The target was an archaeal protein containing a translation initiation factor 5A-like N-terminal domain, and the sequence used may represent only one domain of it. Its binding site was a patch of beta strands and adjoining loops, with nonpolar side chains lying among polar and acidic ones. The binder was a helical minibinder of 67 residues.

Target sequence: MTTSSVIATRLKQGDLFLLDGKGDEIFKVKKLNTSSPGKHGHAKVRIMYVNFFTGSGGEVTYSGHKEMDKPVIEKERSQIISITPGKTSNDPNVPHVPAELQLMHLETFETYELPCPSEIPEPDLVVGKEVEVRKFESRKWIEKLI

Starting binder sequence: SLEAMYERRLSELRALLRPVKAKMNELERMGSRGSKKAYAAYKKEFRGYIAELIVVHAKLKAYRASQ

Predicted complex (target, then binder):
């Protein structure tokens, strides 16, 4: 697992990080509070975060000098070779199904599938368009259209 | 097996695609000095291999889902 290190007081809103004992789960900083302790204490950092993939929220408090792991995220370019349209419904009991993109890696020509992220409108998807795919460990996701 | 046949064809298609893409990239780097006729021919070949790759990929996926 490829990571870099940062001291907790240097994390910023929007930074990605890993939690001890959570494997390759990626968390995103939503808000940080640094406290100044009394005369003999050390600074503490309260980190409010969300799971990058699920959106589930959480909070942790660390020493200000705790070394935190940040994921080293790789970028790849892939081409859209096929689009399976998503499904939407007016019935609130039927969940939204995102479009599925069949992709081809532009250096190896391996093919694979990823769901279209909610940030990309389905009408913007065109066969032949390139996407930036990001990777960390076994995780892959589409970041944006290129 | 049928699965092995599809996987072999995908491997063959990737091996065909790499040199065609390399030729297209070389011609693009040459700009106006690159042959437009040669580029169009390589692009047609590239598109042909991609079209077959899409078909074979779909067949392999369907076969695996049926097992």
């Amino acid at each position: 697992m490829t990571t870099s290190s940062v001291i907790a007081t240097r994390l910023k809103q929007g930074d990605l990080f890993l939690l001890d004992g959570k494997g390759d789960e990626i968390f995103k900083v939503k808000k940080l509070n640094t406290s100044s302790p009394g005369k003999h204490g050390h600074a503490k950092v309260r980190i409010m975060y969300v799971n990058f993939f699920t959106g589930s929220g959480g909070e942790v408090t660390y020493s200000g000098h705790k070394e935190m792991d940040k994921p080293v995220i790789e970028k790849e370019r892939s081409q859209i070779i096929s689009i399976t349209p998503g499904k939407t419904s007016n019935d609130p009991n039927v969940p939204h199904v995102p479009a599925e993109l069949q992709l081809m890696h532009l250096e190896t020509f391996e093919t694979y599938e990823l769901p279209c992220p909610s940030e990309i409108p389905e009408p913007d998807l065109v066969v032949g368009k390139e996407v930036e795919v990001r990777k960390f460990e076994s995780r892959k996701w589409i970041e944006k259209l290129i | 097996s049928l699965e092995a046949m599809y996987e072999r064809r995908l491997s063959e298609l990737r091996a065909l695609l790499r040199p065609v893409k390399a030729k297209m990239n070389e011609l693009e780097r040459m700009g106006s000095r690159g042959s437009k006729k040669a580029y169009a021919a390589y692009k047609k070949e590239f598109r042909g291999y991609i079209a077959e790759l899409i078909v074979v990929h779909a067949k392999l996926k369907a076969y695996r889902a049926s097992q």

All complexes described here were modelled, and every binding outcome was predicted from those models rather than measured.

In the starting design, binder helix 1 gathered around target F109. Binder R14, L17, R18 and K21 all lay against this residue, and R14 also made a hydrogen bond to its backbone and a salt bridge with target E110. On helix 2, binder F46 also touched target F109, while binder I50, L53 and I54 rested on target M104, T111 and I81, respectively. Farther along, binder H57 was hydrogen-bonded to target T111 and E113, and binder K61 formed a salt bridge with that same glutamate. Each variant carried one swap in the binder and was compared with the working design, meaning the best design up to that point.

L17W, in helix 1, decreased predicted affinity. The leucine had rested against target F109, whereas the tryptophan variant could not be placed on the target with confidence. The much larger indole may have been hard to accommodate among the binder side chains already surrounding that ring.

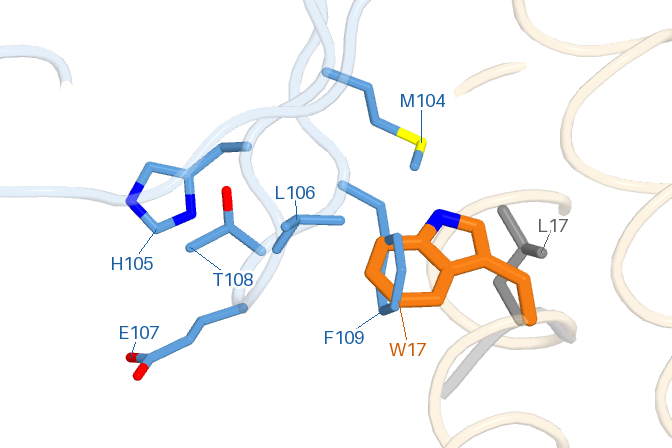
L17W laid onto the earlier design's pose, with the old side chain in gray, the new one in orange and target residues M104 through F109 in blue. Dashes in these pictures mark polar contacts in a single prediction; the description keeps to bonds found in a majority of the models.

L53Q, in helix 2, was predicted to destabilize the complex. Binder L53 had contacted target T111, and no reliable binding geometry emerged with glutamine. Putting a polar amide where a hydrocarbon had been plausibly carried a cost, since an amide shielded from water needs hydrogen-bond partners.

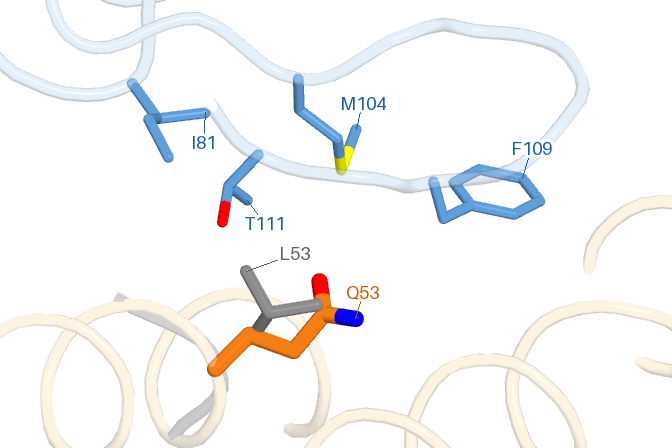
L53Q superimposed on the earlier design's pose, with target I81, M104, F109 and T111.

With L17P, predicted affinity fell. The leucine's contact with target F109 gave way to an uncertain arrangement of the two chains. Proline lacks the backbone amide hydrogen that a helix relies on, so it may have distorted helix 1 as well as removing the leucine's packing surface.

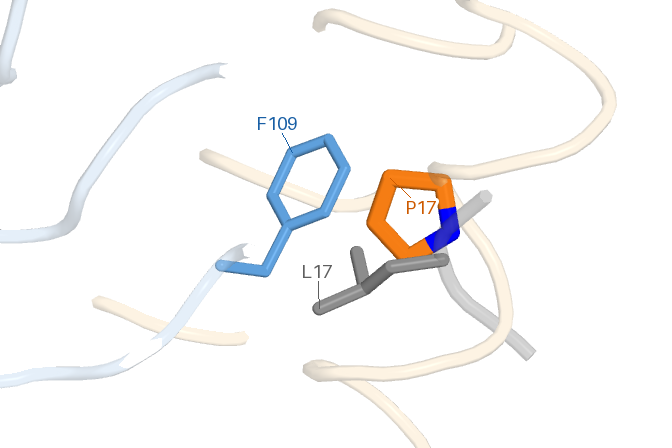
L17P beside target F109.

The L17F swap lowered predicted affinity. Phenylalanine kept the position nonpolar and could in principle have stacked with target F109, the leucine's partner, but the model did not settle on a trustworthy pose. Hydrophobic character alone therefore seemed insufficient at this position.

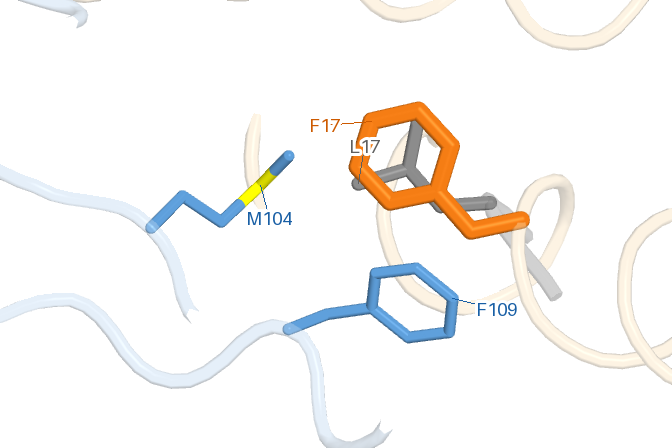
L17F with target M104 and F109.

L17D was predicted to destabilize the complex severely. A short, negatively charged side chain replaced the leucine that had lain against target F109, and the binder's placement became unreliable. A carboxylate is costly to strip of water and a poor partner for an aromatic face, and target E107 and E110 may have added repulsion. The starting sequence remained the working design.

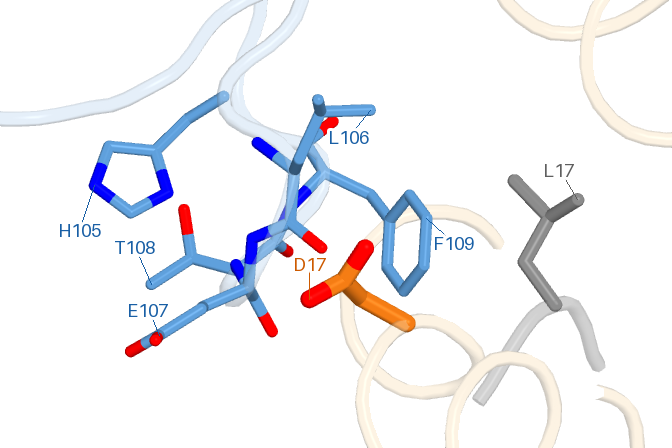
L17D overlaid on the earlier design's pose, alongside target residues H105 through F109.

R47D, in helix 2, increased predicted affinity. Neither the arginine nor the aspartate made a persistent contact with the target, so direct contacts did not explain the gain. The charge reversal may have acted indirectly, through the binder's own electrostatics or the way helix 2 was seated. R47D was carried forward into the working design.

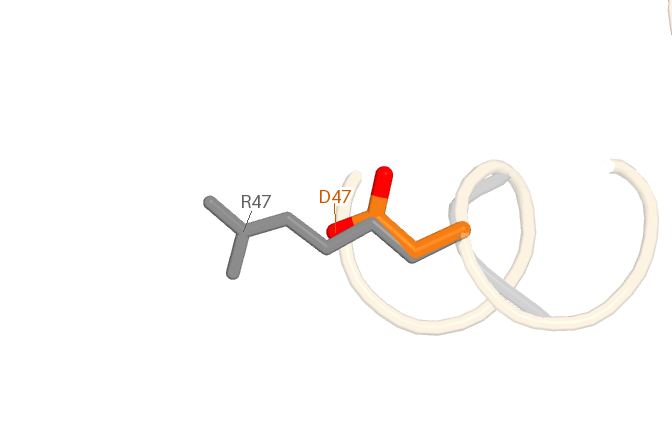
R47D, with the old binder laid onto the new pose and no target residue near enough to be drawn.

F46Y left predicted affinity essentially unchanged. Binder F46, on helix 2, had touched target F109, whereas the tyrosine, with its added hydroxyl, formed a hydrogen bond to target Q79. Elsewhere, binder K61 lost a hydrogen bond to target T84 that it had made in the working design. The gains and losses may have offset one another, and the swap was not kept.

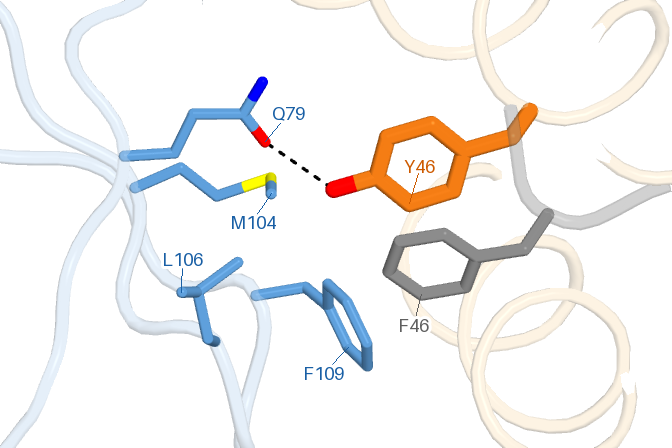
F46Y among target Q79, M104, L106 and F109.

Predicted affinity decreased with K21M, in helix 1. Both lysine and methionine lay against target F109, so the packing partner did not account for the difference. Methionine resembles the lysine's flexible hydrocarbon stem but lacks its positive tip, which suggested that the charge was useful near this acidic stretch of the target.

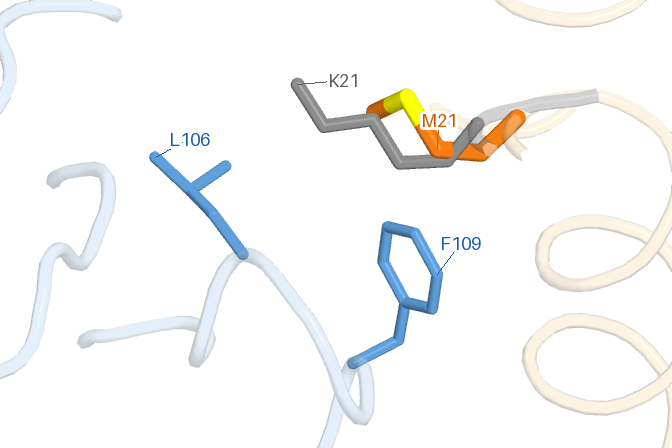
K21M next to target L106 and F109.

L17Y caused a large drop in predicted affinity. Where leucine had fitted against target F109, tyrosine yielded no dependable model of the interface. It combined a bulky, rigid ring with a polar hydroxyl, and both features may have been unwelcome in a space suited to a smaller aliphatic group.

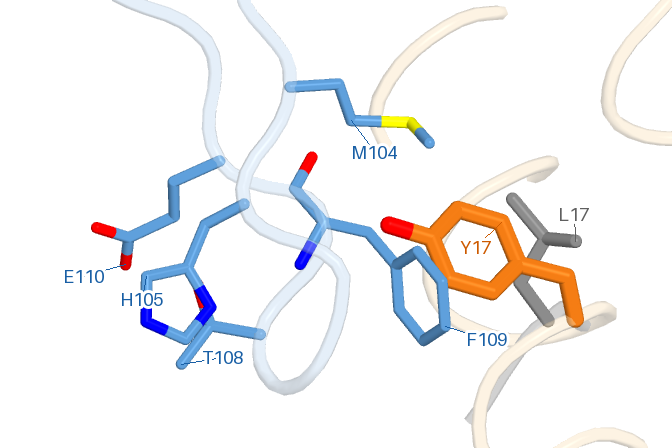
L17Y placed on the earlier design's pose, with target M104, H105, T108, F109 and E110.

I50S, in helix 2, was predicted neither to stabilize nor to destabilize the complex appreciably. The isoleucine had contacted target M104, while the small, polar serine hydrogen-bonded to target Q79 instead. Binder L17 meanwhile picked up a contact with target M104. These new interactions may have compensated for the lost nonpolar surface, but they brought no net advantage, and isoleucine was retained.

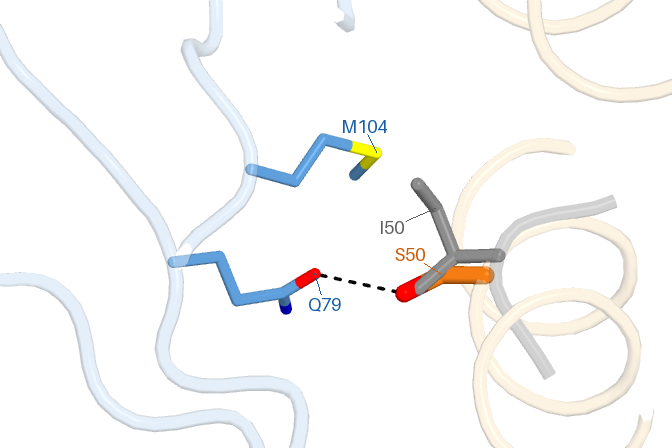
I50S near target Q79 and M104.

L17G reduced predicted affinity. Glycine removed the entire side chain that had met target F109, and the binding mode became uncertain. Its flexible backbone also tends to weaken helices. Making this position smaller thus appeared to be no remedy for the problems seen on making it larger.

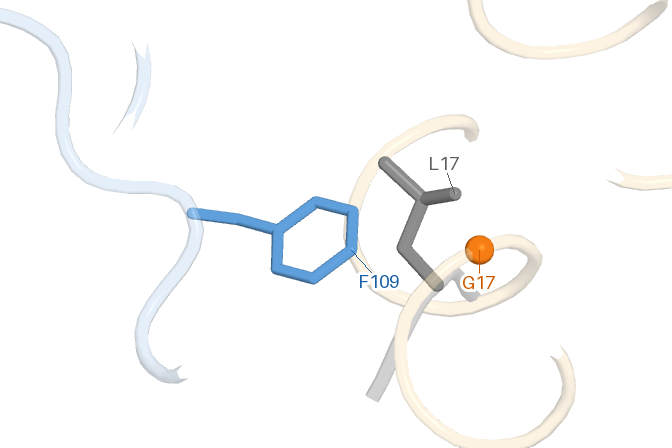
L17G with target F109.

Predicted affinity held about steady with I54L, in helix 2. Isoleucine and leucine each rested on target I81. The two have the same size and differ in where they branch, so this contact seemed to accept either aliphatic shape. The working design kept its isoleucine.

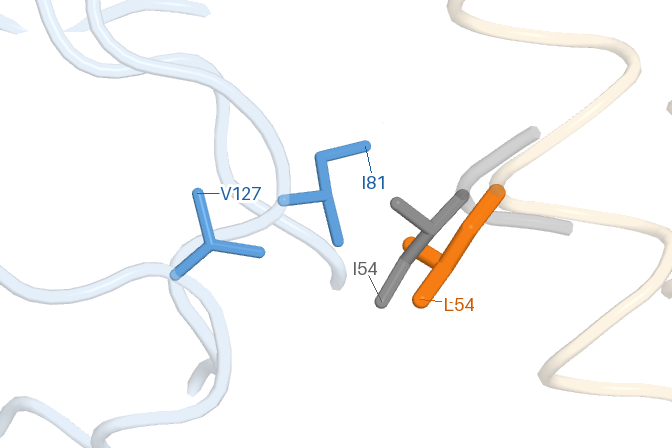
I54L alongside target I81 and V127.

L17F, now tested in the design carrying R47D, was predicted to destabilize the complex. As before, exchanging the leucine that touched target F109 for phenylalanine left the binder without a well-defined position. The repeat suggested that the preference for leucine did not depend on the charge at binder position 47.

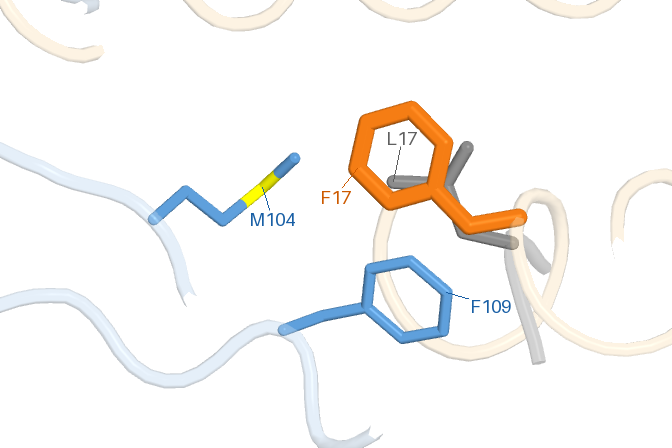
L17F shown with target M104 and F109.

H57Y, in helix 2, was predicted to stabilize the complex. In the working design, binder H57 lay against target I81 and Q102, having left its starting partners. Tyrosine kept these contacts and extended to target S82, consistent with a larger ring covering more of the strand surface. Changes also appeared elsewhere: binder K21 gained a salt bridge with target E107, binder N25 gained a hydrogen bond to the same glutamate, and binder I50 lost its contact with target M104. The benefit may therefore have come from an adjustment of the whole binder as well as from local packing. H57Y joined R47D in the working design.

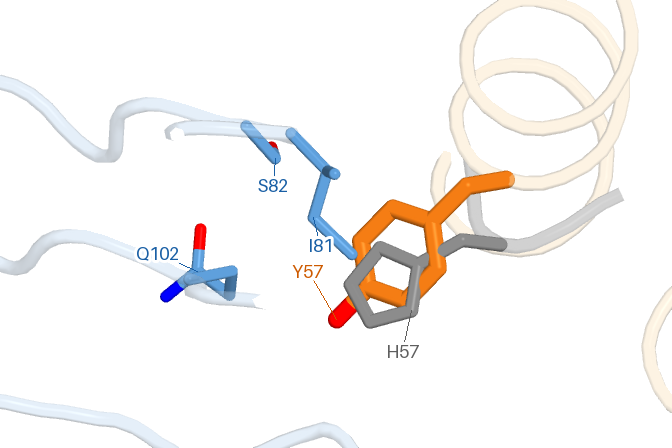
H57Y with target I81, S82 and Q102.

L17I sharply decreased predicted affinity. Isoleucine still touched target F109, and binder R18 gained a hydrogen bond to the backbone of target T108. However, binder K21 and N25 both lost their links to target E107, and binder F46 came away from target F109. Isoleucine branches closer to the backbone than leucine does, which may have shifted helix 1 enough to disturb these neighbors. The two isomers had been interchangeable in the predictions at binder position 54, but were far from it here.

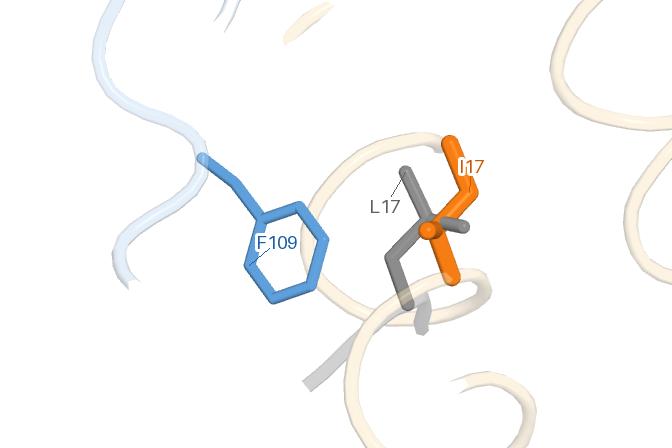
L17I next to target F109.

F46H made little difference to predicted affinity. The phenylalanine had sat against target F109, while the smaller, more polar histidine only grazed it. Binder I50 came into contact with that target residue and may have made up the shortfall. Together with F46Y, this suggested some latitude in the ring at binder position 46. The swap was not carried forward.

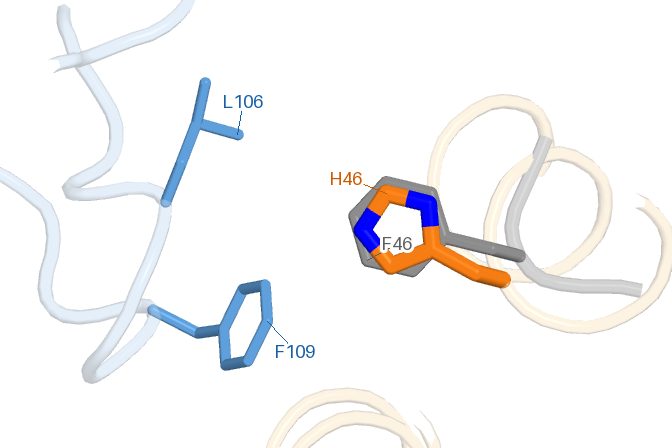
F46H near target L106 and F109.

Predicted affinity rose with L53F, in helix 2. In the working design the leucine contacted target I81 and M104, and phenylalanine preserved both while also reaching target T111. Its broad, flat ring plausibly covered this largely nonpolar strand surface more fully. That reading also fitted L53Q, in which a polar side chain had fared worse than leucine, although in an earlier background. L53F was added to the working design.

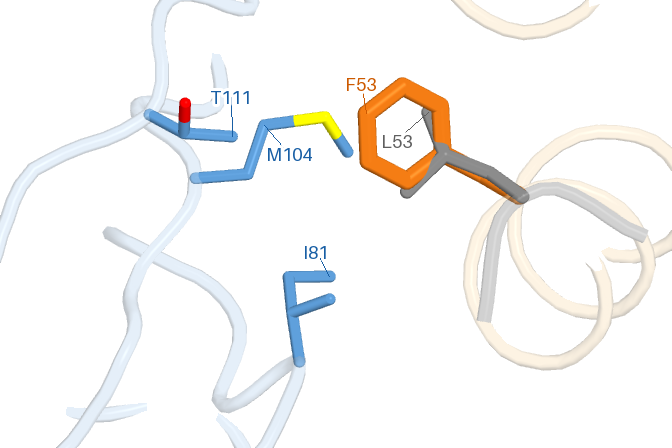
L53F among target I81, M104 and T111.

L17W, made on the design carrying R47D+L53F+H57Y, was predicted to destabilize the complex strongly. The leucine had still been seated against target F109, and the tryptophan variant again could not be positioned reliably. The changes in helix 2 apparently did not make room for an indole in helix 1, and leucine was kept.

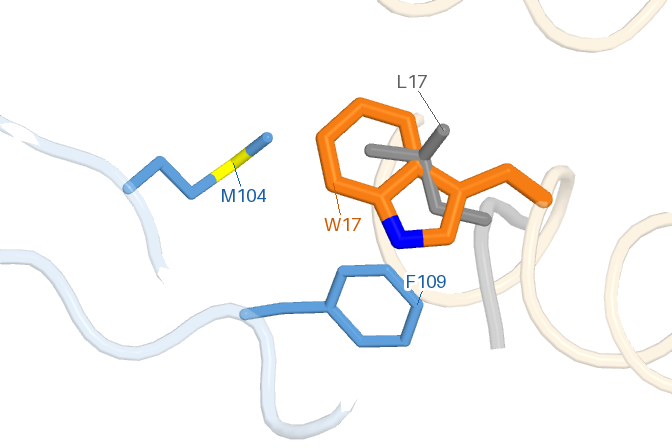
L17W beside target M104 and F109.

The best design overall was R47D+L53F+H57Y. Its predicted affinity was far higher than that of the starting design, and its interface was modelled with confidence.

Final binder sequence: SLEAMYERRLSELRALLRPVKAKMNELERMGSRGSKKAYAAYKKEFDGYIAEFIVVYAKLKAYRASQ

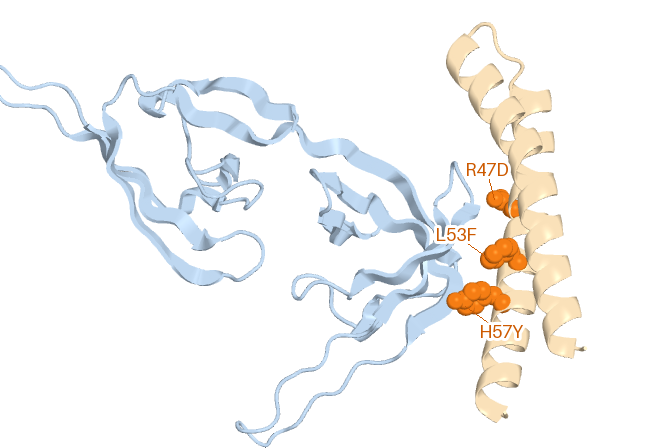
The whole final complex, with the target in pale blue, the binder in pale orange and the side chains that differ from the start as orange spheres.

Taken together, the predictions favored a binder that enclosed target F109 while laying nonpolar side chains across the neighboring strands. Binder R14, L17, R18, K21 and F46 formed the enclosure, and leucine at position 17 was the clearest requirement, outperforming every replacement tried. Polar contacts bordered this cluster in the final model: binder R14 bonded to the backbone of target F109, binder R18 paired with target E110, and binder K21 and N25 engaged target E107. Of these polar positions only 21 was varied, and there the positively charged lysine was preferred to methionine.

Along helix 2, the predictions favored large aromatic residues at binder positions 53 and 57, with phenylalanine spanning target I81, M104 and T111 and tyrosine covering target I81, S82 and Q102. Binder K61, which was not varied, added a hydrogen bond to target S82. Aspartate was preferred to arginine at binder position 47, for reasons the contacts did not reveal. Other binder positions were more forgiving when changed singly, as 46 accepted tyrosine or histidine, 50 accepted serine and 54 accepted leucine, all without predicted gain. The swaps to avoid, according to the models, were glutamine at binder position 53, methionine in place of the lysine at 21 and, above all, aromatic, acidic, helix-breaking or beta-branched replacements like those tried for binder L17.